# Nanobody design against the outer membrane lipoprotein Blc

The nanobody covered a patch of Blc, an outer membrane lipoprotein from Gammaproteobacteria, where exposed strands meet a short helix and loops rich in phenylalanine. Structures and effects on binding alike were computed from predicted models of the complex, and none was measured.

Target sequence: MKKWLLAVICSGVLAACTGVPEGVTVVKPFDLPSYLGTWHEVARLDHRFERGLTQVSAEYSLNADGTVKVLNRGYSEAESEWQEAEGVAKFVDTPDQGRLKVSFFGPFYGAYNIVKLTPDYSMALVVGPDLSYGWLLARSKTPNAVQCQQFYQAAEELGIASKDWIQLISCQDEASSGGKSTTTS

Starting nanobody: QVKLEESGGGLVQAGGSLRLSCAASERSLNVLPMAWFRQAPGAEREFVAVINWDGDITYYADSVKGRFTISRDNAKVTVYLQMNNLKREDTAVYFCAVKTWSPVSDPNAKSTYWGQGTQVTVSS

Folding the sequences together gives this model.
């Protein structure tokens, strides 16, 4: 009964499918040129589009028409090969906030909401049309453990349970590993 | 291997109805959006409709909105296109399609899989 009522709400007219989840604020201001380039998937919430892929990355670049080219790559353990998917992203509203939509297939778009972003554009928390869709992205394949922890905590404050994350990249610091380094990494 | 098989096309008078079906070969396709496209003679293939994996989100081309309905039955791994109030300009080969990840190692590998197509002909 309760799940059925939620499904009825979701089947309404479709601002919710490119919208921002309730209680979520996207980053503003947002500078698209600074966001372009390669991002590595530190962690994701489980959804079938990426299931079974490891070493996932997204590359964002400008198309001639001002839209964003999206090139996702991942390693398929089942097929023992690298795979890619190409899509297009557009702003939903104005280009000065982190509210976009992404399509990998024709005119079908899903929400891409940037909800936390470091000032140097080195780590981002992205959520989809609801909080069951989430990604933690970093420029580095060796992201700082303190910074990762801040982003996991921000997700927890949004209602994304820590246990639901599939971690692809370990955010180890030297303090937790007990090495010779005097810095946290 | 992804295979898509359309059926339900045929000859119909203007104002009539047809229901197209697209059976998918693999249950793994239940996690992907699926679409209908059409191609009239001498024209480029054009988008008709798309439906997400659980069936609750759909989009339509303006030319068919209000007349066509896309739906899916994941138990049968099948997508449908109900076409009502058909017009002569709806005459085309109708294709179903799905887009998946493609291998980086094969530059000729397709990321979009198409069915063979089913002919719809609308007569006056």
């Amino acid at each position: 009964m309760k799940k059925w009522l939620l499904a009825v709400i979701c089947s309404g007219v479709l601002a919710a499918c490119t919208g921002v989840p309730e209680g979520v604020t996207v980053v503003k201001p947002f500078d698209l040129p600074s966001y372009l380039g390669t991002w590595h998937e530190v962690a994701r919430l489980d959804h079938r589009f990426e299931r079974g892929l490891t070493q996932v990355s997204a590359e964002y670049s400008l198309n001639a028409d001002g839209t964003v080219k999206v090139l996702n790559r991942g390693y398929s353990e089942a097929e023992s090969e690298w795979q890619e998917a190409e899509g297009v992203a557009k702003f939903v509203d104005t280009p000065d906030q982190g509210r976009l939509k992404v399509s990998f297939f024709g005119p079908f778009y899903g929400a891409y909401n940037i909800v936390k972003l470091t000032p140097d554009y080195s780590m981002a928390l992205v959520v989809g049309p609801d909080l069951s869709y989430g990604w933690l992205l970093a420029r580095s394949k060796t992201p700082n453990a303190v910074q990762c922890q801040q982003f996991y905590q921000a997700a927890e404050e949004l209602g994304i349970a820590s246990k639901d994350w599939i971690q692809l990249i370990s955010c180890q610091d030297e303090a937790s590993s007990g090495g010779k380094s005097t810095t946290t990494s | 291997q992804v295979k898509l098989e359309e059926s339900g096309g045929g000859l119909v008078q203007a104002g009539g109805s047809l229901r197209l079906s697209c059976a998918a070969s693999e249950r793994s396709l239940n996690v992907l959006p699926m679409a209908w496209f059409r191609q009239a003679p001498g024209a480029e293939r054009e988008f008709v409709a798309v439906i997400n994996w659980d069936g609750d989100i759909t989009y339509y081309a303006d030319s068919v909105k209000g007349r066509f309905t896309i739906s899916r039955d994941n138990a049968k791994v099948t997508v449908y296109l109900q076409m009502n109030n058909l017009k002569r300009e709806d005459t085309a080969v109708y294709f179903c399609a799905v887009k998946t990840w493609s291998p980086v190692s094969d530059p000729n590998a397709k990321s979009t899989y198409w069915g063979q197509g089913t002919q719809v002909t609308v007569s006056s």

Numbering runs sequentially along each chain, without an antibody scheme. Each trial mutated the incumbent, the best design up to that point.

## Trial 1: N30R

In a word, the prediction for N30R was "better". In CDR1, Asn30 had only grazed target Arg48, whereas the longer arginine lay against target Phe49, Glu50 and Leu53 and hydrogen bonded to Gln83, so its reach probably helped. Binder Trp53 also met target Phe49, and binder Asp54 bonded to target His47, although binder Lys99 lost a bond to the target's Glu86 backbone. This design became the incumbent.

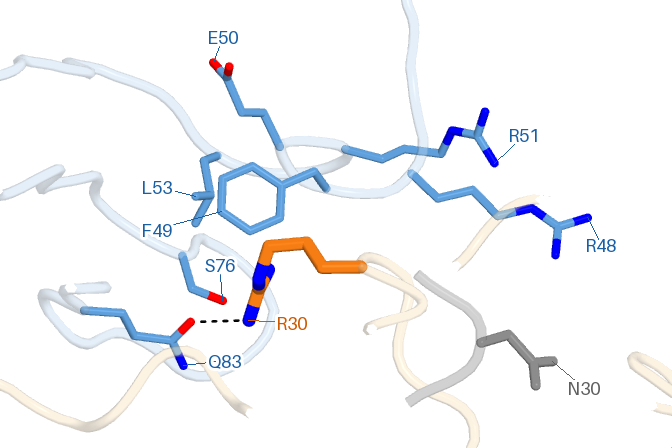
N30R near target Phe49, Glu50, Leu53 and Gln83, with the old side chain gray, the new one orange and target residues blue. Only one of the repeated predictions is pictured each time, with dashes for its possible hydrogen bonds; only those that persist from model to model count as bonds in the text.

## Trial 2: R30N/K99R

R30N/K99R probably left the binder holding the target far less tightly. No reliable pose emerged, so the new contacts were unknown. The pair undid the previous mutation and replaced CDR3 Lys99, which had rested against target Phe104 and Phe105. Since the starting design also had Asn30, the bulkier arginine tip at 99 was a plausible source of trouble. Both mutations were dropped.

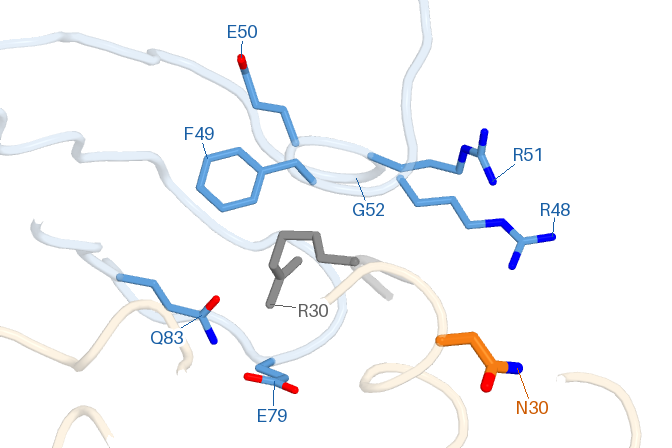
R30N, laid onto the earlier pose, near target Arg48, Phe49, Glu50 and Gln83.

## Trial 3: A35V

The binder bearing A35V was predicted to underperform the incumbent by a wide margin. Ala35 in CDR1 had touched target Phe105, and with valine the complex could not be modelled with confidence. The branched side chain may have taken space that the ring needed. Alanine stayed.

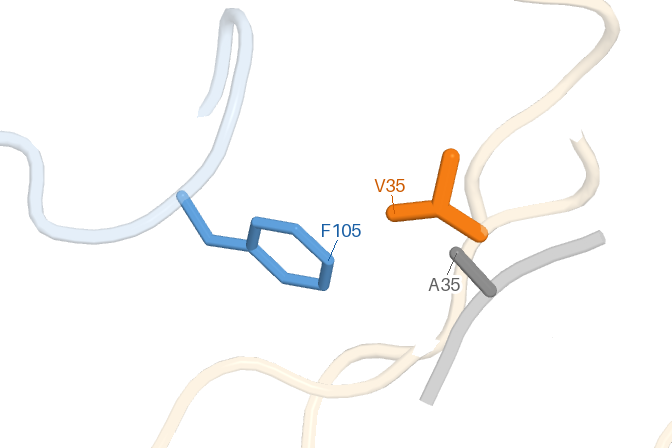
A35V beside target Phe105.

## Trial 4: L32I/S102T

L32I/S102T was evaluated for its effect on binding, and the computed call was favorable. In CDR1, Ile32 kept leucine's contact with target Phe49 and also reached Phe104. In CDR3, Thr102 preserved serine's backbone-to-backbone hydrogen bond with target Glu84. Isoleucine may have fitted the rings better, and threonine tends to favor an extended backbone, but neither was tested alone. Both were carried forward.

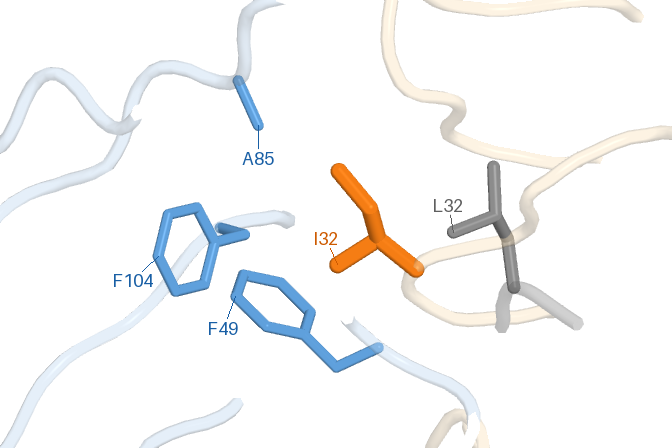
L32I near target Phe49, Ala85 and Phe104.

## Trial 5: A97Y

With A97Y, the nanobody likely ranked below the incumbent as a binder. Tyrosine at this CDR3 position touched target Phe105, as alanine had, but binder Lys99 lost that ring. Target Phe108 traded binder Asn52 and Ile57 for Phe47, and binder Trp53 gained a backbone bond to target Arg48. The added bulk seemed to displace neighbors, and Ala97 was retained.

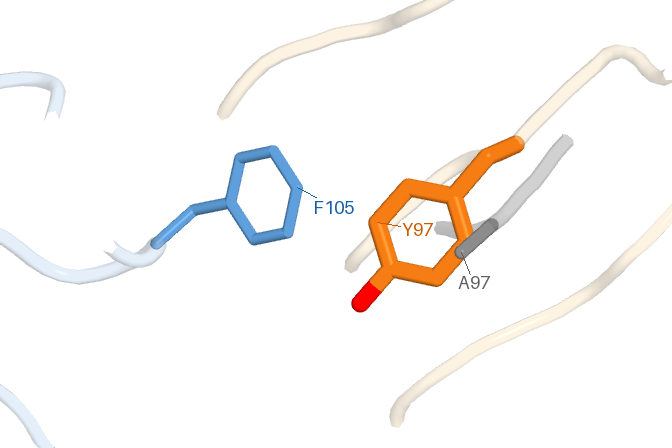
A97Y beside target Phe105.

## Trial 6: P33Y

The call for P33Y was that predicted binding went up. CDR1 Pro33 had by then come to lie against target Phe105, and tyrosine kept that partner, while binder Asn52 lost touch with target Phe108. No new contact explained the gain, though a broad aromatic face may have covered the ring better. Tyr33 joined the incumbent.

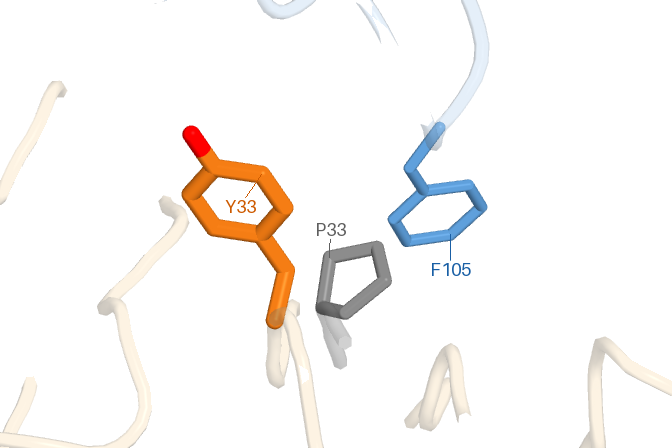
P33Y beside target Phe105.

## Trial 7: T100V

Summed up in a word, the forecast for T100V was "neutral". Neither threonine nor the similarly shaped valine made a lasting target contact from this CDR3 position, which probably explained why the hydroxyl was dispensable. The incumbent stood.

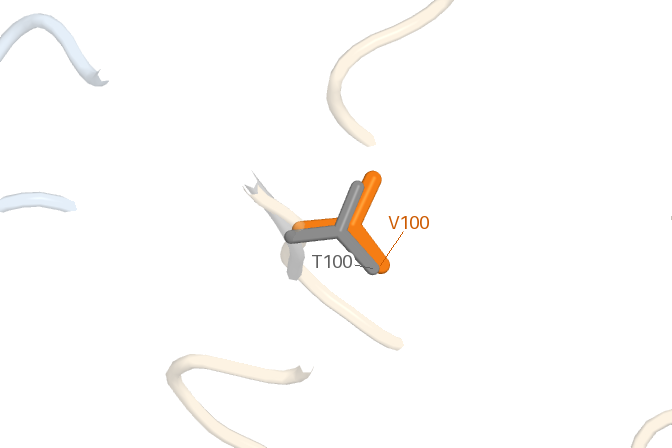
T100V, with no target residue close enough to be drawn.

## Trial 8: R30H/K99L

R30H/K99L was expected to loosen the binder's grip greatly. In the incumbent, Arg30 now touched target Leu53 and Gln83 and hydrogen bonded to Ser76 and the Arg51 backbone. Histidine kept all but the Arg51 bond. Leu99 still met target Phe104 and Phe105 but lacked lysine's amine for bonding to the Phe104 backbone, and binder Ile32 lost that ring. Either missing bond could have mattered, and the pair was discarded.

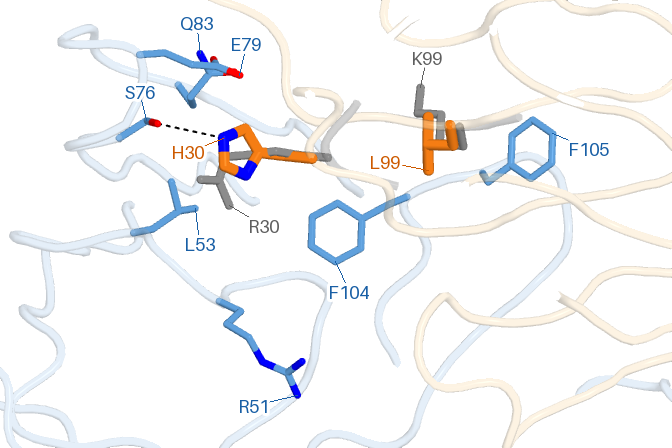
R30H/K99L among target Arg51, Leu53, Ser76, Gln83, Phe104 and Phe105.

## Trial 9: R30T/D54S

In the models, the binder carrying R30T/D54S fell far short of the incumbent. Thr30 touched target Phe49 and bonded to Gln83, but gave up Arg51, Leu53 and Ser76. In CDR2, Ser54 kept aspartate's hydrogen bonds to target His47 and the Arg48 backbone, yet lost its close fit against both residues and its negative charge. The blame could not be divided, and neither mutation was kept.

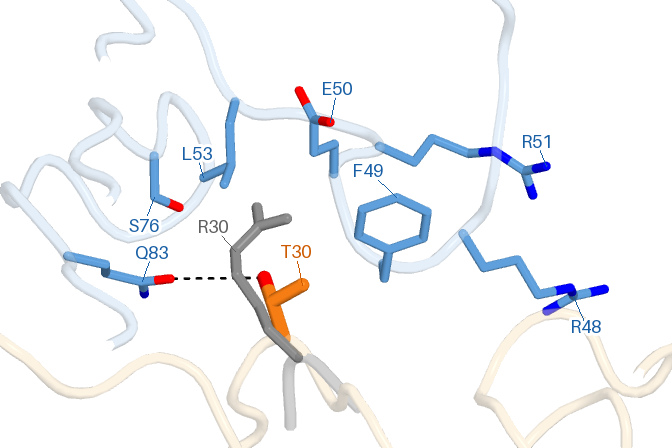
R30T near target Phe49, Arg51, Leu53, Ser76 and Gln83.

## Trial 10: D54I

When D54I was evaluated, the computed effect on binding was strongly unfavorable. Unable to reproduce aspartate's bonds to target His47 and Arg48, isoleucine settled against Phe49 and Tyr133, and the pose shifted. Binder Arg27 and Arg30 found new contacts along the target's short helix, but binder Lys99 left target Phe105 and binder Thr102 lost a bond to the target's Glu84 backbone. Asp54, apparently a polar anchor, stayed.

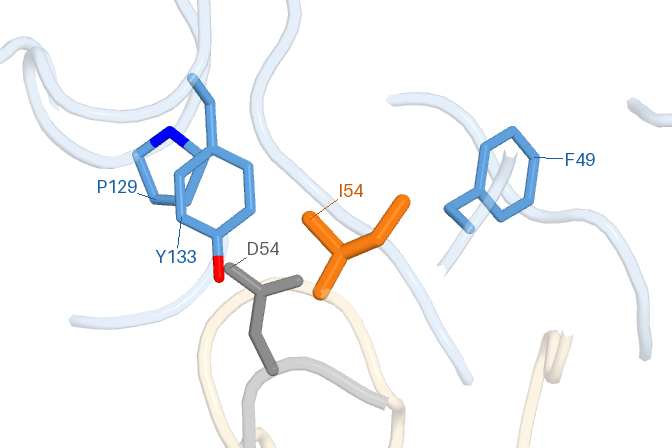
D54I near target Phe49, Pro129 and Tyr133, with the old binder laid onto the new pose.

## Trial 11: Y59G

With Y59G, the binder likely ranked alongside the incumbent. CDR2 Tyr59 had leaned on target Ala16 and Cys17, whereas glycine only skimmed Cys10, Ala15 and Phe108. Binder Asp56 gained a backbone bond with target Val8. The ring's contacts near the target's N-terminus seemed minor or replaceable. The incumbent was unchanged.

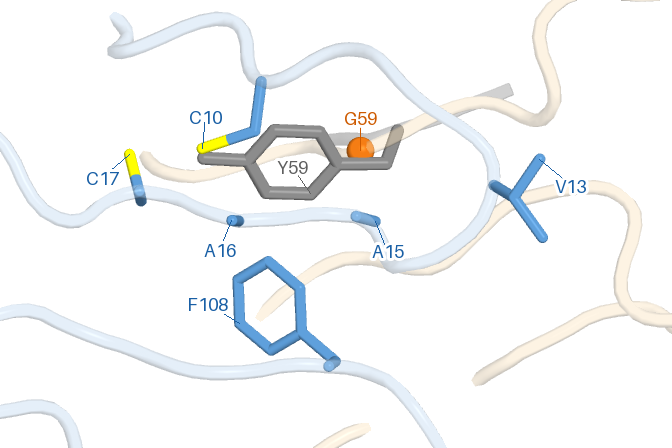
Y59G near target Cys10, Ala15, Ala16, Cys17 and Phe108.

## Trial 12: D56G

For D56G, the call was that modelled binding went sharply down. CDR2 Asp56 had hydrogen bonded to target Tyr133, while glycine made no persistent contact, and binder Trp53 came away from target Arg48. Removing the side chain may have both cost the bond and slackened the loop. Aspartate was retained.

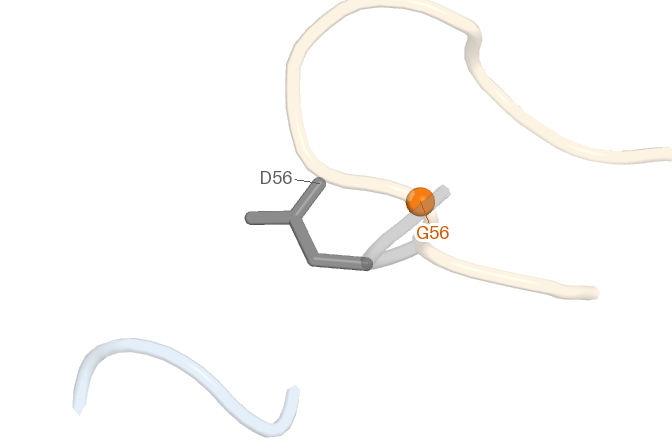
D56G, with the old binder laid onto the new pose and no target residue close enough to be drawn.

## Trial 13: D54Q

The short version of the prediction for D54Q was "much worse". Glutamine still touched and bonded to target His47, but lost both the contact with Arg48 and the bond to its backbone. Together with the isoleucine result, this suggested that the basic patch suited a short, acidic side chain and that polarity alone was insufficient. Asp54 remained.

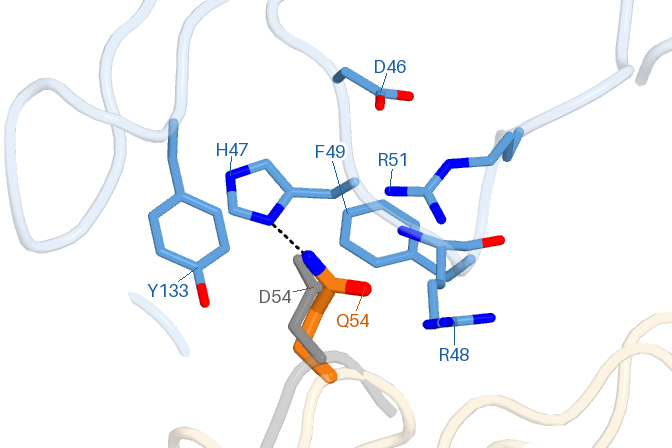
D54Q near target His47, Arg48, Phe49 and Tyr133.

## Trial 14: D56T

D56T probably left the binder attached less tightly. Threonine merely brushed target Tyr133 where aspartate had bonded to it, and binder Asp54 lost its fit against target His47 and its bond to the Arg48 backbone. As with glycine, a CDR2 neighbor suffered, so Asp56 may have helped position the loop. The mutation was dropped.

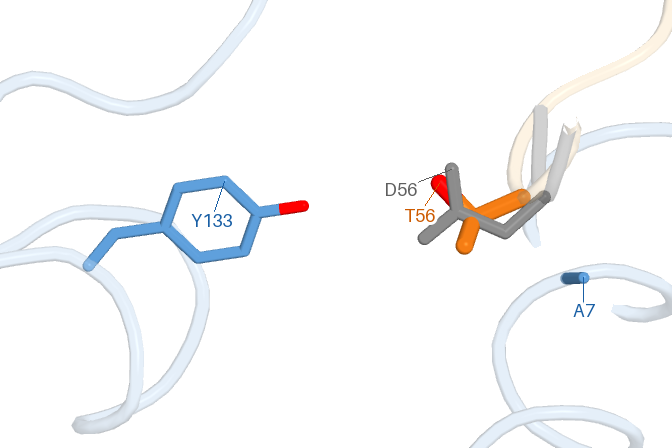
D56T near target Ala7 and Tyr133, with the old binder laid onto the new pose.

## Trial 15: I57Y/V104F

The binder bearing I57Y/V104F was predicted to trail the incumbent badly. In CDR2, position 57 moved from target Tyr133 to Cys17, and binder Tyr59 picked up target Val13. In CDR3, the new phenylalanine kept valine's backbone pairing with target Trp82 and its contacts with Trp82 and Glu84, but exchanged Gln83 for Arg73. Either ring may have been too bulky for its site. Neither was carried forward.

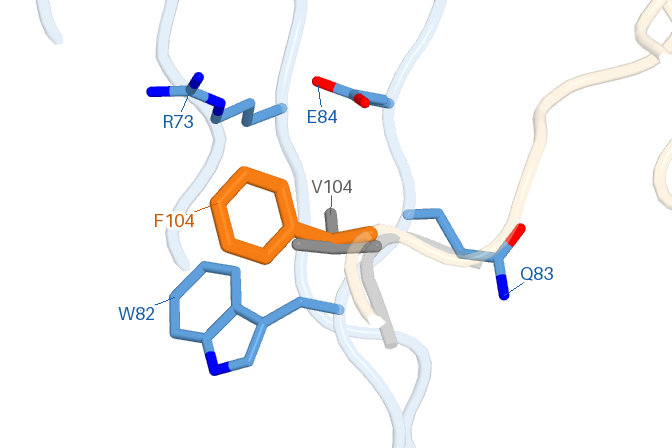
V104F near target Arg73, Trp82, Gln83 and Glu84.

## Trial 16: N52D

N52D was assessed for binding, and the computed verdict was neutral. CDR2 Asn52 had hydrogen bonded to target Tyr133, which aspartate only grazed. That bond apparently mattered less than the one from binder Asp56 to the same tyrosine. The incumbent stood.

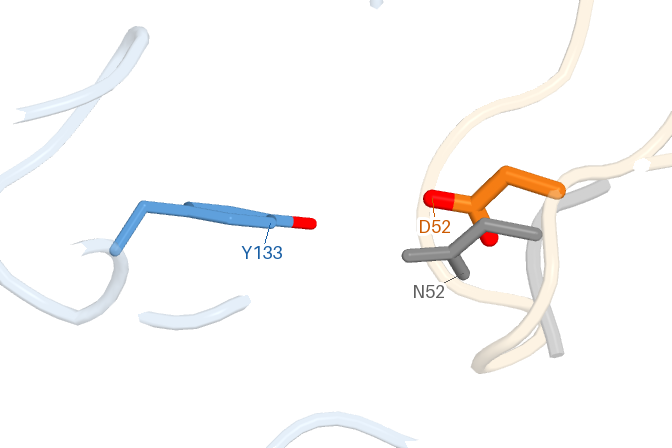
N52D beside target Tyr133.

## Trial 17: W101D

With W101D, the binder's expected rank was far below the incumbent's. CDR3 Trp101 had bonded to the target's Phe49 backbone and nestled among Leu53, Asn72, Arg73, Gln83, Glu84 and Ala85. Aspartate reached only Gln83. Binder Tyr33 replaced Ile32 against target Phe104, and binder Arg30 took up a bond to the target's Phe49 backbone. A small, charged side chain presumably left the hollow unfilled, and tryptophan stayed.

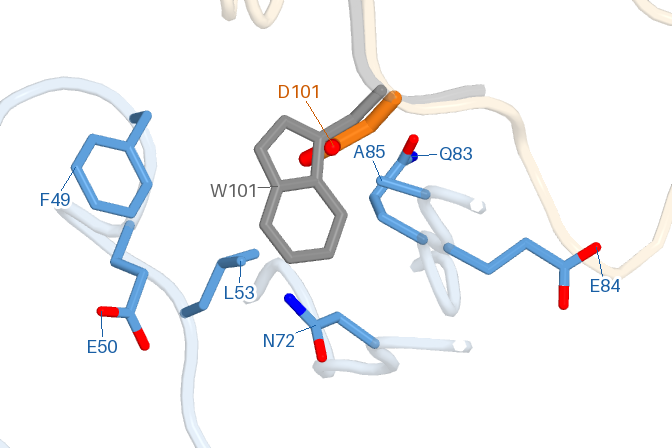
W101D near target Phe49, Leu53, Asn72, Gln83, Glu84 and Ala85.

## Final design

The best design overall came from trial 6 and carried N30R/L32I/P33Y/S102T. It was predicted to bind far better than the start, with a confidently modelled interface.

Final nanobody: QVKLEESGGGLVQAGGSLRLSCAASERSLRVIYMAWFRQAPGAEREFVAVINWDGDITYYADSVKGRFTISRDNAKVTVYLQMNNLKREDTAVYFCAVKTWTPVSDPNAKSTYWGQGTQVTVSS

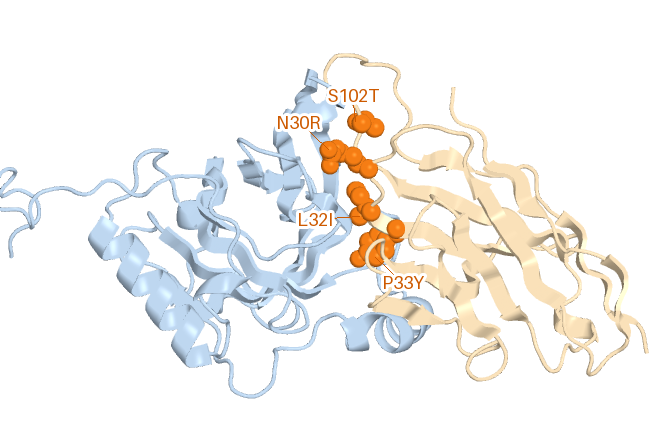
The whole final complex, with the target pale blue, the binder pale orange and side chains that differ from the start as orange spheres.

## What the target wants from a binder

Around target Phe104 and Phe105, the predictions favored an aromatic residue at binder position 33 and small alanines at 35 and 97. The best design also used Ile32 and Lys99 there, although both were varied only in pairs.

Along the target strand from Trp82 to Glu84, the models favored backbone pairing through binder Thr102 and Val104, with the large Trp101 filling the adjacent hollow. A long hydrogen-bond donor, arginine, suited binder position 30 near target Arg51, Ser76 and Gln83.

In CDR2, the predictions favored aspartate at 54, facing target His47 and Arg48, and at 56, facing target Tyr133. Binder positions 52, 59 and 100 each tolerated the substitution tried.

The changes to avoid, by these predictions, were added bulk at 35 or 97, a small acid at 101, loss of either of those CDR2 aspartates, and rings at 57 and 104 together. Every pair that replaced Arg30 or Lys99 also fared badly.